Interviewer: The starting design is a nanobody against the autoproteolytic subunit of translesion error-prone DNA polymerase V.

Nanobody: DVQLVESGGGLVQPGGSLRLSCAASESISRLPVMAWYRQGPGEQRELVAVIILNSYIEYADSVKGRFTISRDNAKNMVYLLMSNLRPEDTAVYYCNRDDGGPWGQGTQVTVSS

Target: MALTVIGRPLRPGLRLPLFLSRVAAGFPSPAEDHIEASLSLDELCVVHPAATFFLRVVGDSMTGLGIFDGDILVVDRSITPRAGMVVVAVVNGEFTCKQLAYEHGAPVLRAANKAYPDIRLRDGEDLEVFGVVTRCIHKLPGI

How does it sit?

Designer: Structures and effects on binding here are all computed, not measured. Numbering is sequential along each chain, without an antibody scheme. In CDR1, P32 and V33 cover target R77, V90, F95 and F130, while R30 forms a salt bridge with target E128. In CDR2, I52, L53 and Y56 lie across target V5, G7, F53, F95 and F130, and E58 pairs with target R8. In CDR3, R97 pairs with target E128, and D98 makes a backbone hydrogen bond to target R77.

Interviewer: What does the substitution S29G do?

Designer: It is predicted to be neutral, so the starting design stays. Serine only grazes target V90 and G93, and glycine still grazes G93.

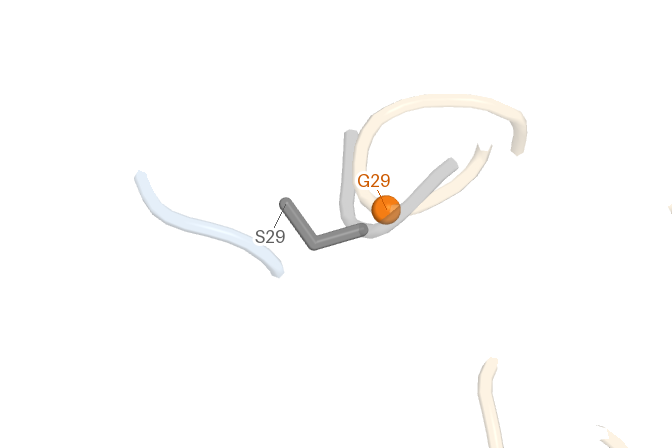
S29G, old in gray and new in orange, with no target residue (otherwise blue) near enough to draw. These views use one predicted model apiece and draw its polar contacts as dashes; only those that persist from model to model count as bonds in the text.

Interviewer: And L53M?

Designer: This is predicted to be beneficial and becomes the best design so far. Leucine rests on target F95, while the longer, flexible methionine also reaches V90 and E94. That may outweigh binder I52 losing contact with target V5.

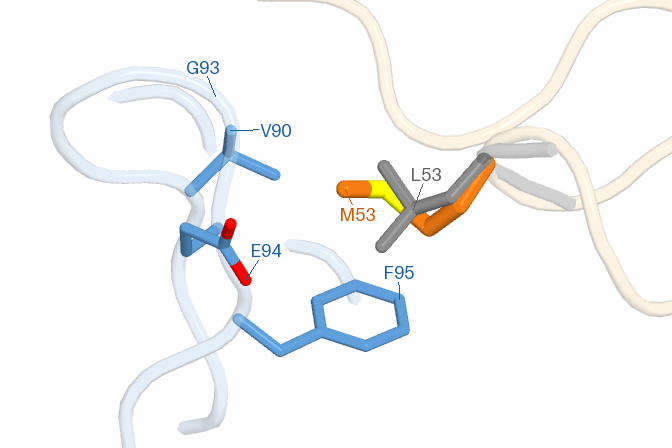
L53M beside target V90, E94 and F95.

Interviewer: What about S29K/R30N/M34L?

Designer: The step is predicted to be advantageous, and all three carry forward. Where R30 lay against target E128, asparagine meets target V90 and hydrogen-bonds to the G93 backbone. A short amide suits an exposed loop backbone, though its contribution isn't isolated here. Position 29 still only brushes the target, and 34 makes no steady contact.

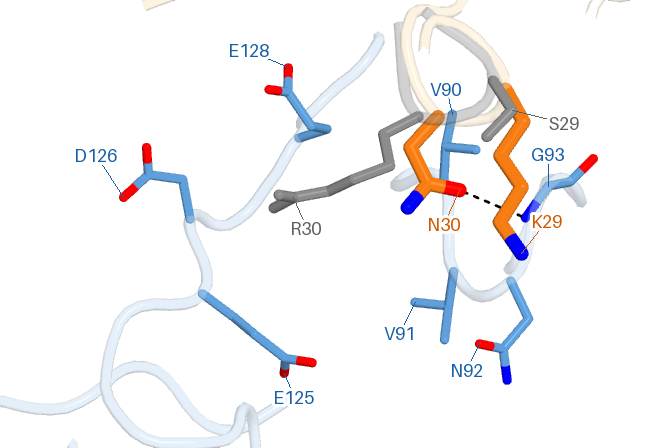
R30N and S29K near target V90, N92, G93 and E128.

Interviewer: How does N30T/I52L/R97P fare?

Designer: It is predicted to be severely damaging, with no reliable pose. It alters the contacts with the target's G93 loop and phenylalanines and removes the charge facing target E128, so no single cause stands out.

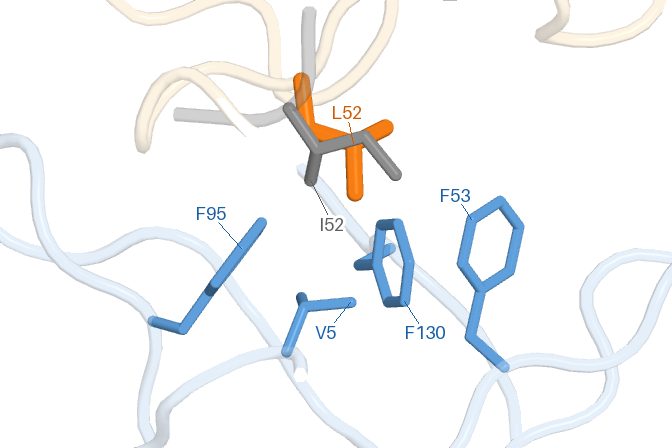
I52L among target V5, F53, F95 and F130.

Interviewer: And P32F/M53V/R97I?

Designer: This is predicted to be strongly deleterious, and the binder cannot be placed confidently. Phenylalanine may crowd target V90 and F130, valine lacks methionine's reach, and isoleucine cannot pair with target E128.

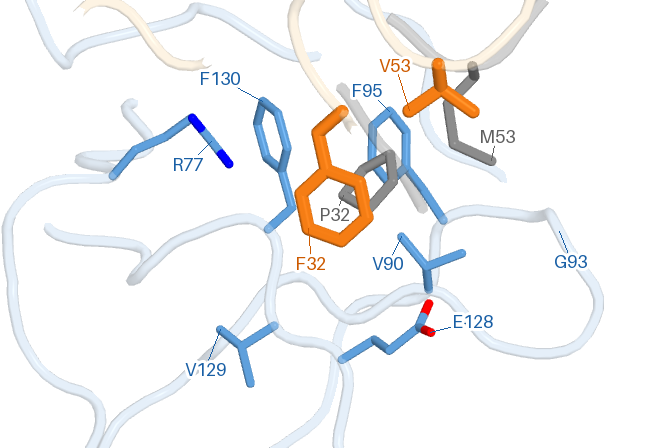
P32F and M53V near target V90, F95 and F130.

Interviewer: What happens with Y56W/E58L/D98L?

Designer: The combination is predicted to be very damaging. Tryptophan keeps target V5 and F53 but loses G7, L58 gives up the salt bridge to target R8, and binder V33 leaves target R77. Position 98 stays marginal. The lost charge pair is one plausible cause.

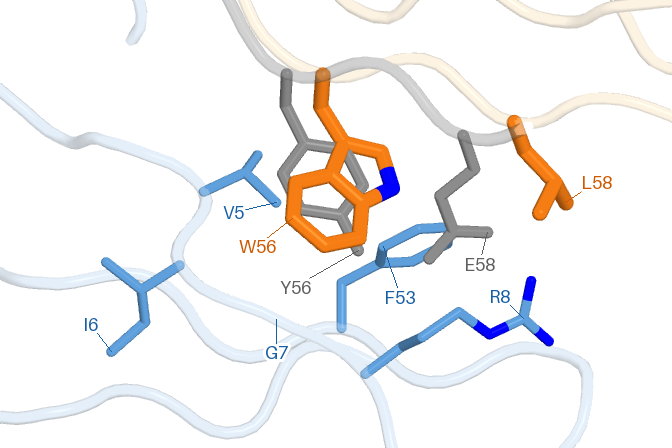
Y56W and E58L beside target V5, G7, R8 and F53.

Interviewer: And I52V?

Designer: It is predicted to be tolerated, without a clear gain, so isoleucine stays. Both branched hydrophobic side chains contact target F53, F95 and F130.

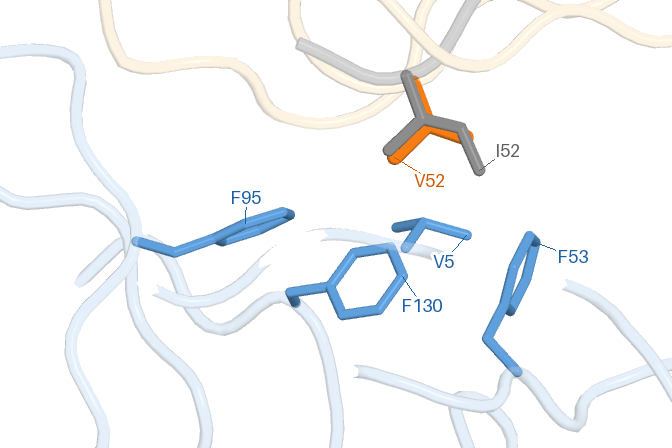
I52V among target V5, F53, F95 and F130.

Interviewer: What about P32G/V33Y/I57L?

Designer: This step is predicted to be beneficial and is now the best design so far. Glycine surrenders most of proline's contact with target V90, F95 and F130, but tyrosine keeps target R77 and F130 and adds F53. Glycine may let the loop accommodate that ring. L57, like isoleucine, makes no steady contact. Elsewhere, N30 gains target E128, I52 regains target V5, and R97 adds a backbone hydrogen bond to target R77.

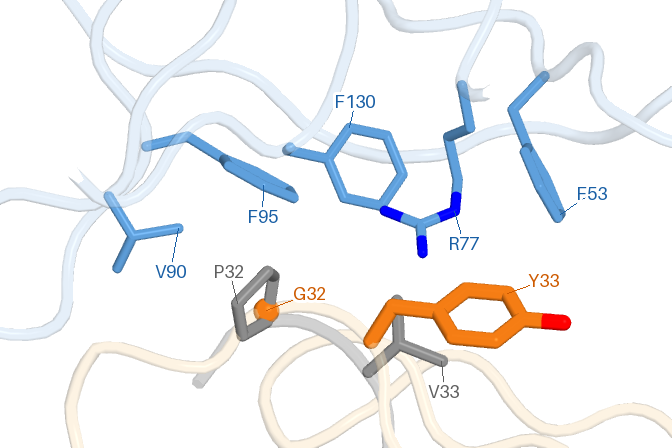
V33Y and P32G with target F53, R77, V90, F95 and F130.

Interviewer: How does N30V/G32V/Y56P compare?

Designer: It is predicted to be highly deleterious, leaving no dependable pose. It removes the amide at the target's N92–G93 loop and the aromatic ring on target V5, G7 and F53, while stiffening position 32. Any of these could matter.

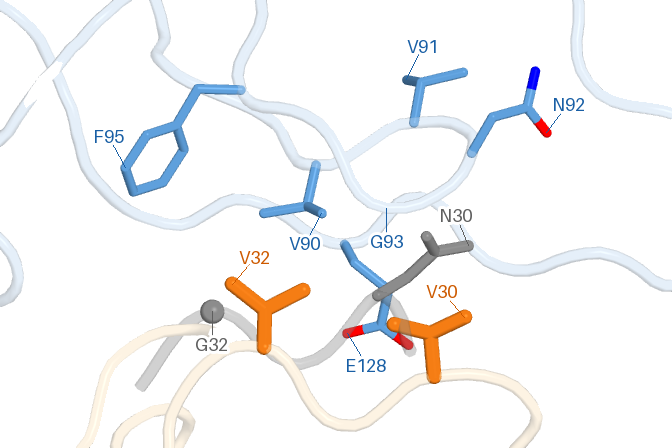
N30V and G32V laid onto the earlier pose, near target V90, N92, G93 and F95.

Interviewer: And G32L alone?

Designer: That is predicted to be severely damaging, with no trustworthy placement. Glycine only skims target V90 and F130, so this loop probably needs its small size or backbone freedom.

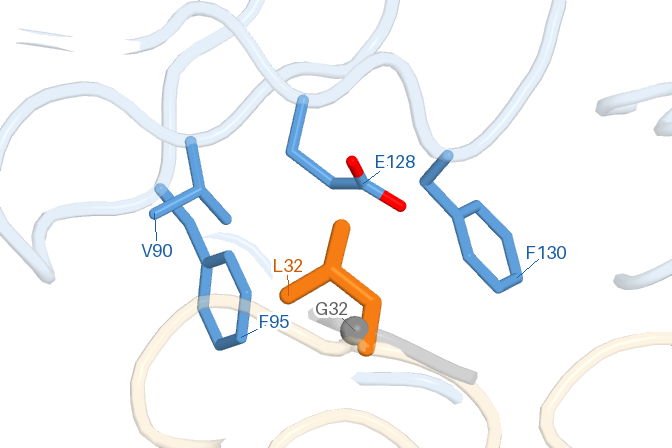
G32L near target V90, F95, E128 and F130.

Interviewer: What about N30V alone?

Designer: The substitution is predicted to be strongly deleterious. Asparagine nestles against target V90 and E128 and hydrogen-bonds to the backbone of N92 and G93. Valine's side chain cannot make those bonds and scarcely reaches V90 and E128, suggesting that the amide is an anchor.

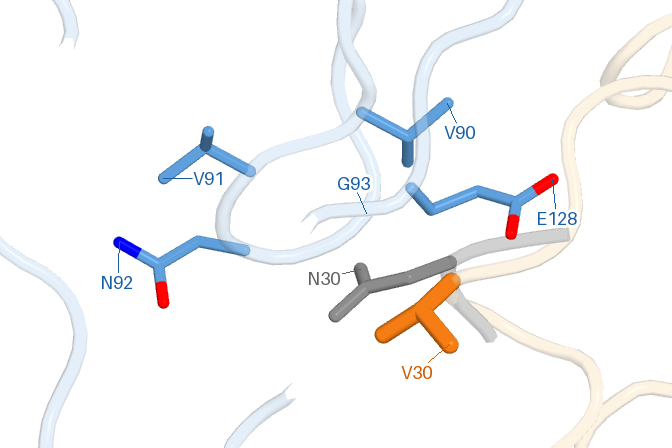
N30V beside target V90, N92, G93 and E128.

Interviewer: And N30R/Y33L/I52V?

Designer: This is predicted to be deleterious. L33 and V52 keep their predecessors' partners, and binder D98 gains a backbone hydrogen bond to target R77. Arginine trades the loop hydrogen bonds for a salt bridge with target E128, possibly a poor exchange.

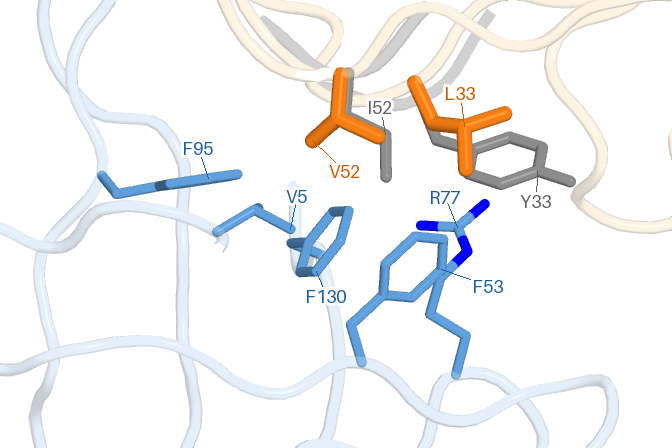
I52V and Y33L with target V5, F53, R77, F95 and F130.

Interviewer: What does N30I/I52M/R97Y do?

Designer: It is predicted to be very damaging, and no convincing pose emerges. Losing both the N30 amide and the charge facing target E128 could explain that, leaving methionine's own effect unknown.

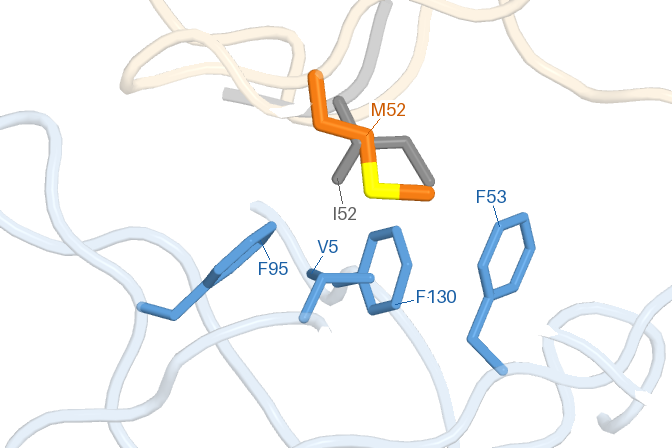
I52M among target V5, F53, F95 and F130.

Interviewer: And N30M/Y33T/Y56F?

Designer: Together they are predicted to be highly deleterious, with the pose uncertain. Methionine cannot replace the amide's hydrogen bonds, threonine offers less surface to target F53, R77 and F130, and position 56 loses its hydroxyl. Their effects can't be separated.

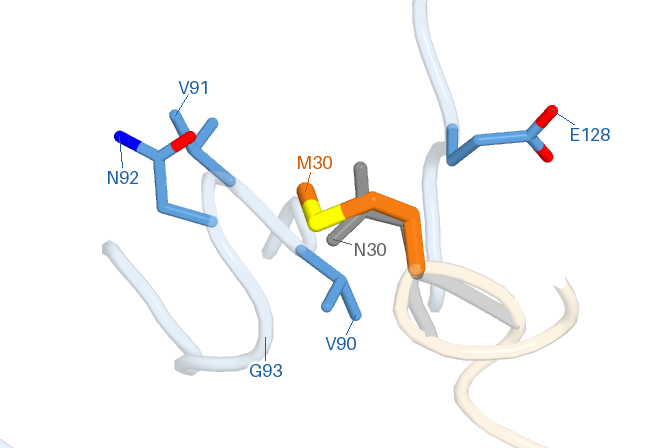
N30M laid onto the earlier pose, near target V90, N92, G93 and E128.

Interviewer: How about Y33L/M53F/Y56F?

Designer: This step is predicted to be severely damaging, and the binder sits differently. L33 keeps tyrosine's partners, but binder residue 53 exchanges target E94 and F95 for E128 and V129. Residue 56 moves from target V5, G7 and F53 to V90, G93, E94 and F95. The new side chains may fit the earlier arrangement poorly.

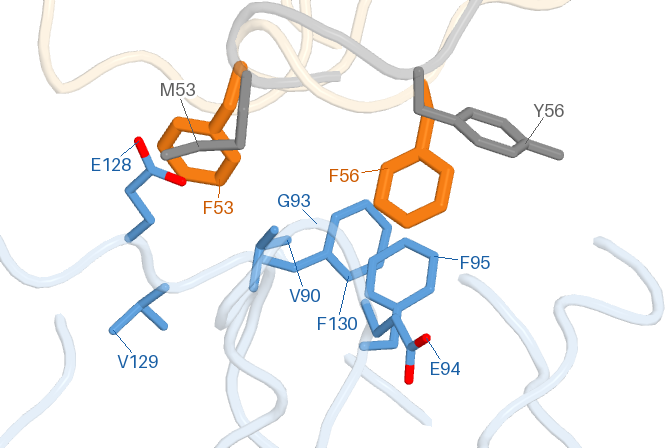
Y56F and M53F, with the old binder laid onto the new pose, near target V90, E94, F95 and E128.

Interviewer: And L31R/Y56N/D98Q?

Designer: It is predicted to be strongly deleterious. R31 turns leucine's contact with target E128 into a salt bridge, but N56 merely brushes target V5, abandoning the surface tyrosine covered. Position 98 remains peripheral. N30 loses target E128, I52 loses target V5, and binder E26 approaches the like-charged target D126. The new bridge apparently cannot compensate.

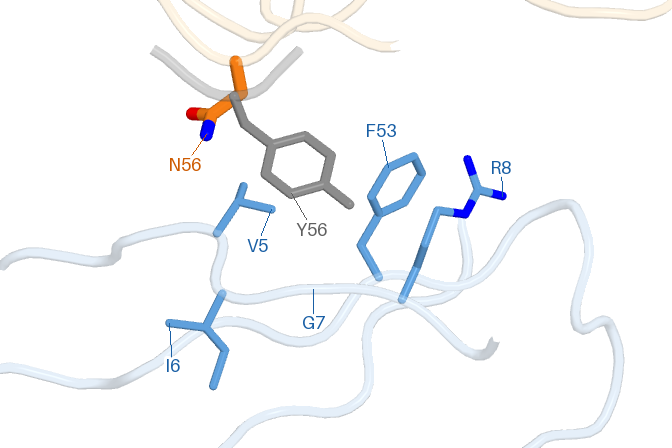
Y56N beside target V5, G7, R8 and F53.

Interviewer: What happens with G32D/Y33S/Y56F?

Designer: These are predicted to be very damaging, giving no reliable placement. Aspartate may force a charge against hydrophobic target V90 and F130, while serine lacks the broad ring of Y33.

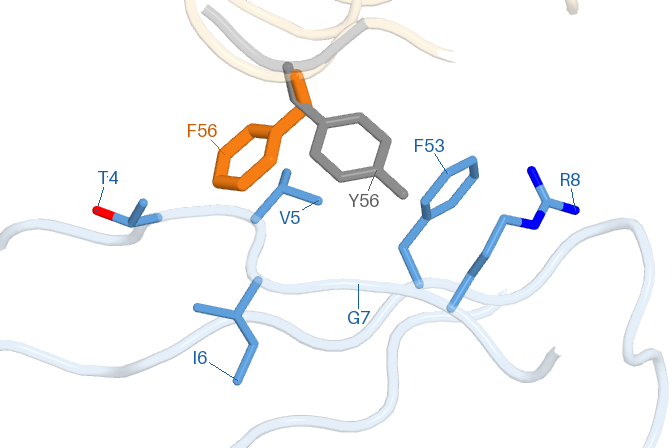
Y56F laid onto the earlier pose, near target V5, G7, R8 and F53.

Interviewer: And K29R/G32V/Y33L?

Designer: The combination is predicted to be highly deleterious, without a credible pose. K29 rests against target N92 and G93, and arginine keeps its charge. Crowding at position 32 would fit the G32L result, though it isn't isolated here.

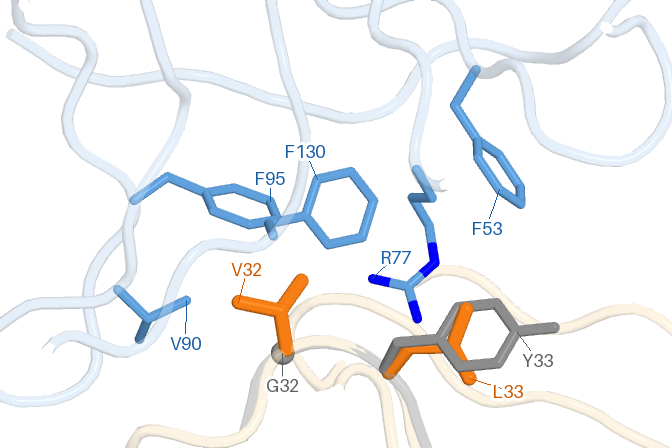
Y33L and G32V laid onto the earlier pose, near target F53, R77, V90 and F130.

Interviewer: Which design is best overall?

Designer: The one carrying S29K/R30N/P32G/V33Y/M34L/L53M/I57L. It is predicted to be far better than the start, with moderate confidence in its interface.

Its sequence: DVQLVESGGGLVQPGGSLRLSCAASESIKNLGYLAWYRQGPGEQRELVAVIIMNSYLEYADSVKGRFTISRDNAKNMVYLLMSNLRPEDTAVYYCNRDDGGPWGQGTQVTVSS

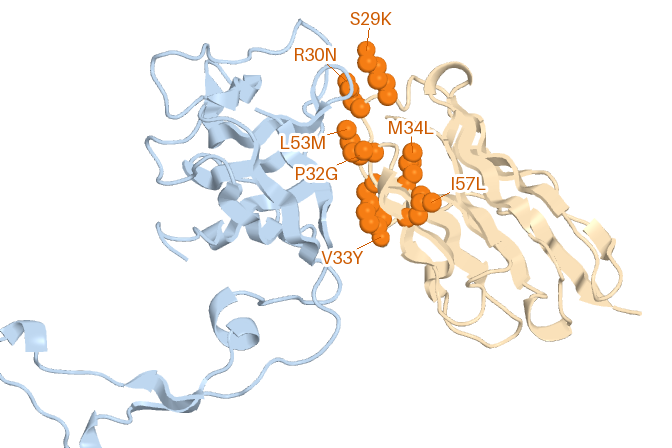
The final complex, target pale blue and binder pale orange, with side chains that differ from the start as orange spheres.

Interviewer: What does this target want from a binder?

Designer: The predictions favor hydrophobic cover over target V5, F53, V90, F95 and F130, supplied by tyrosines at binder positions 33 and 56, methionine at 53 and isoleucine at 52, where valine was tolerated on its own. Around that patch they favor polar partners: N30 for the backbone of target N92 and G93, E58 for target R8, and R97 for target E128.

They most clearly disfavor valine at 30 and bulk such as leucine in place of G32. Shrinking Y56 or removing the charge of E58 or R97 also looks costly, but that evidence comes only from combined substitutions.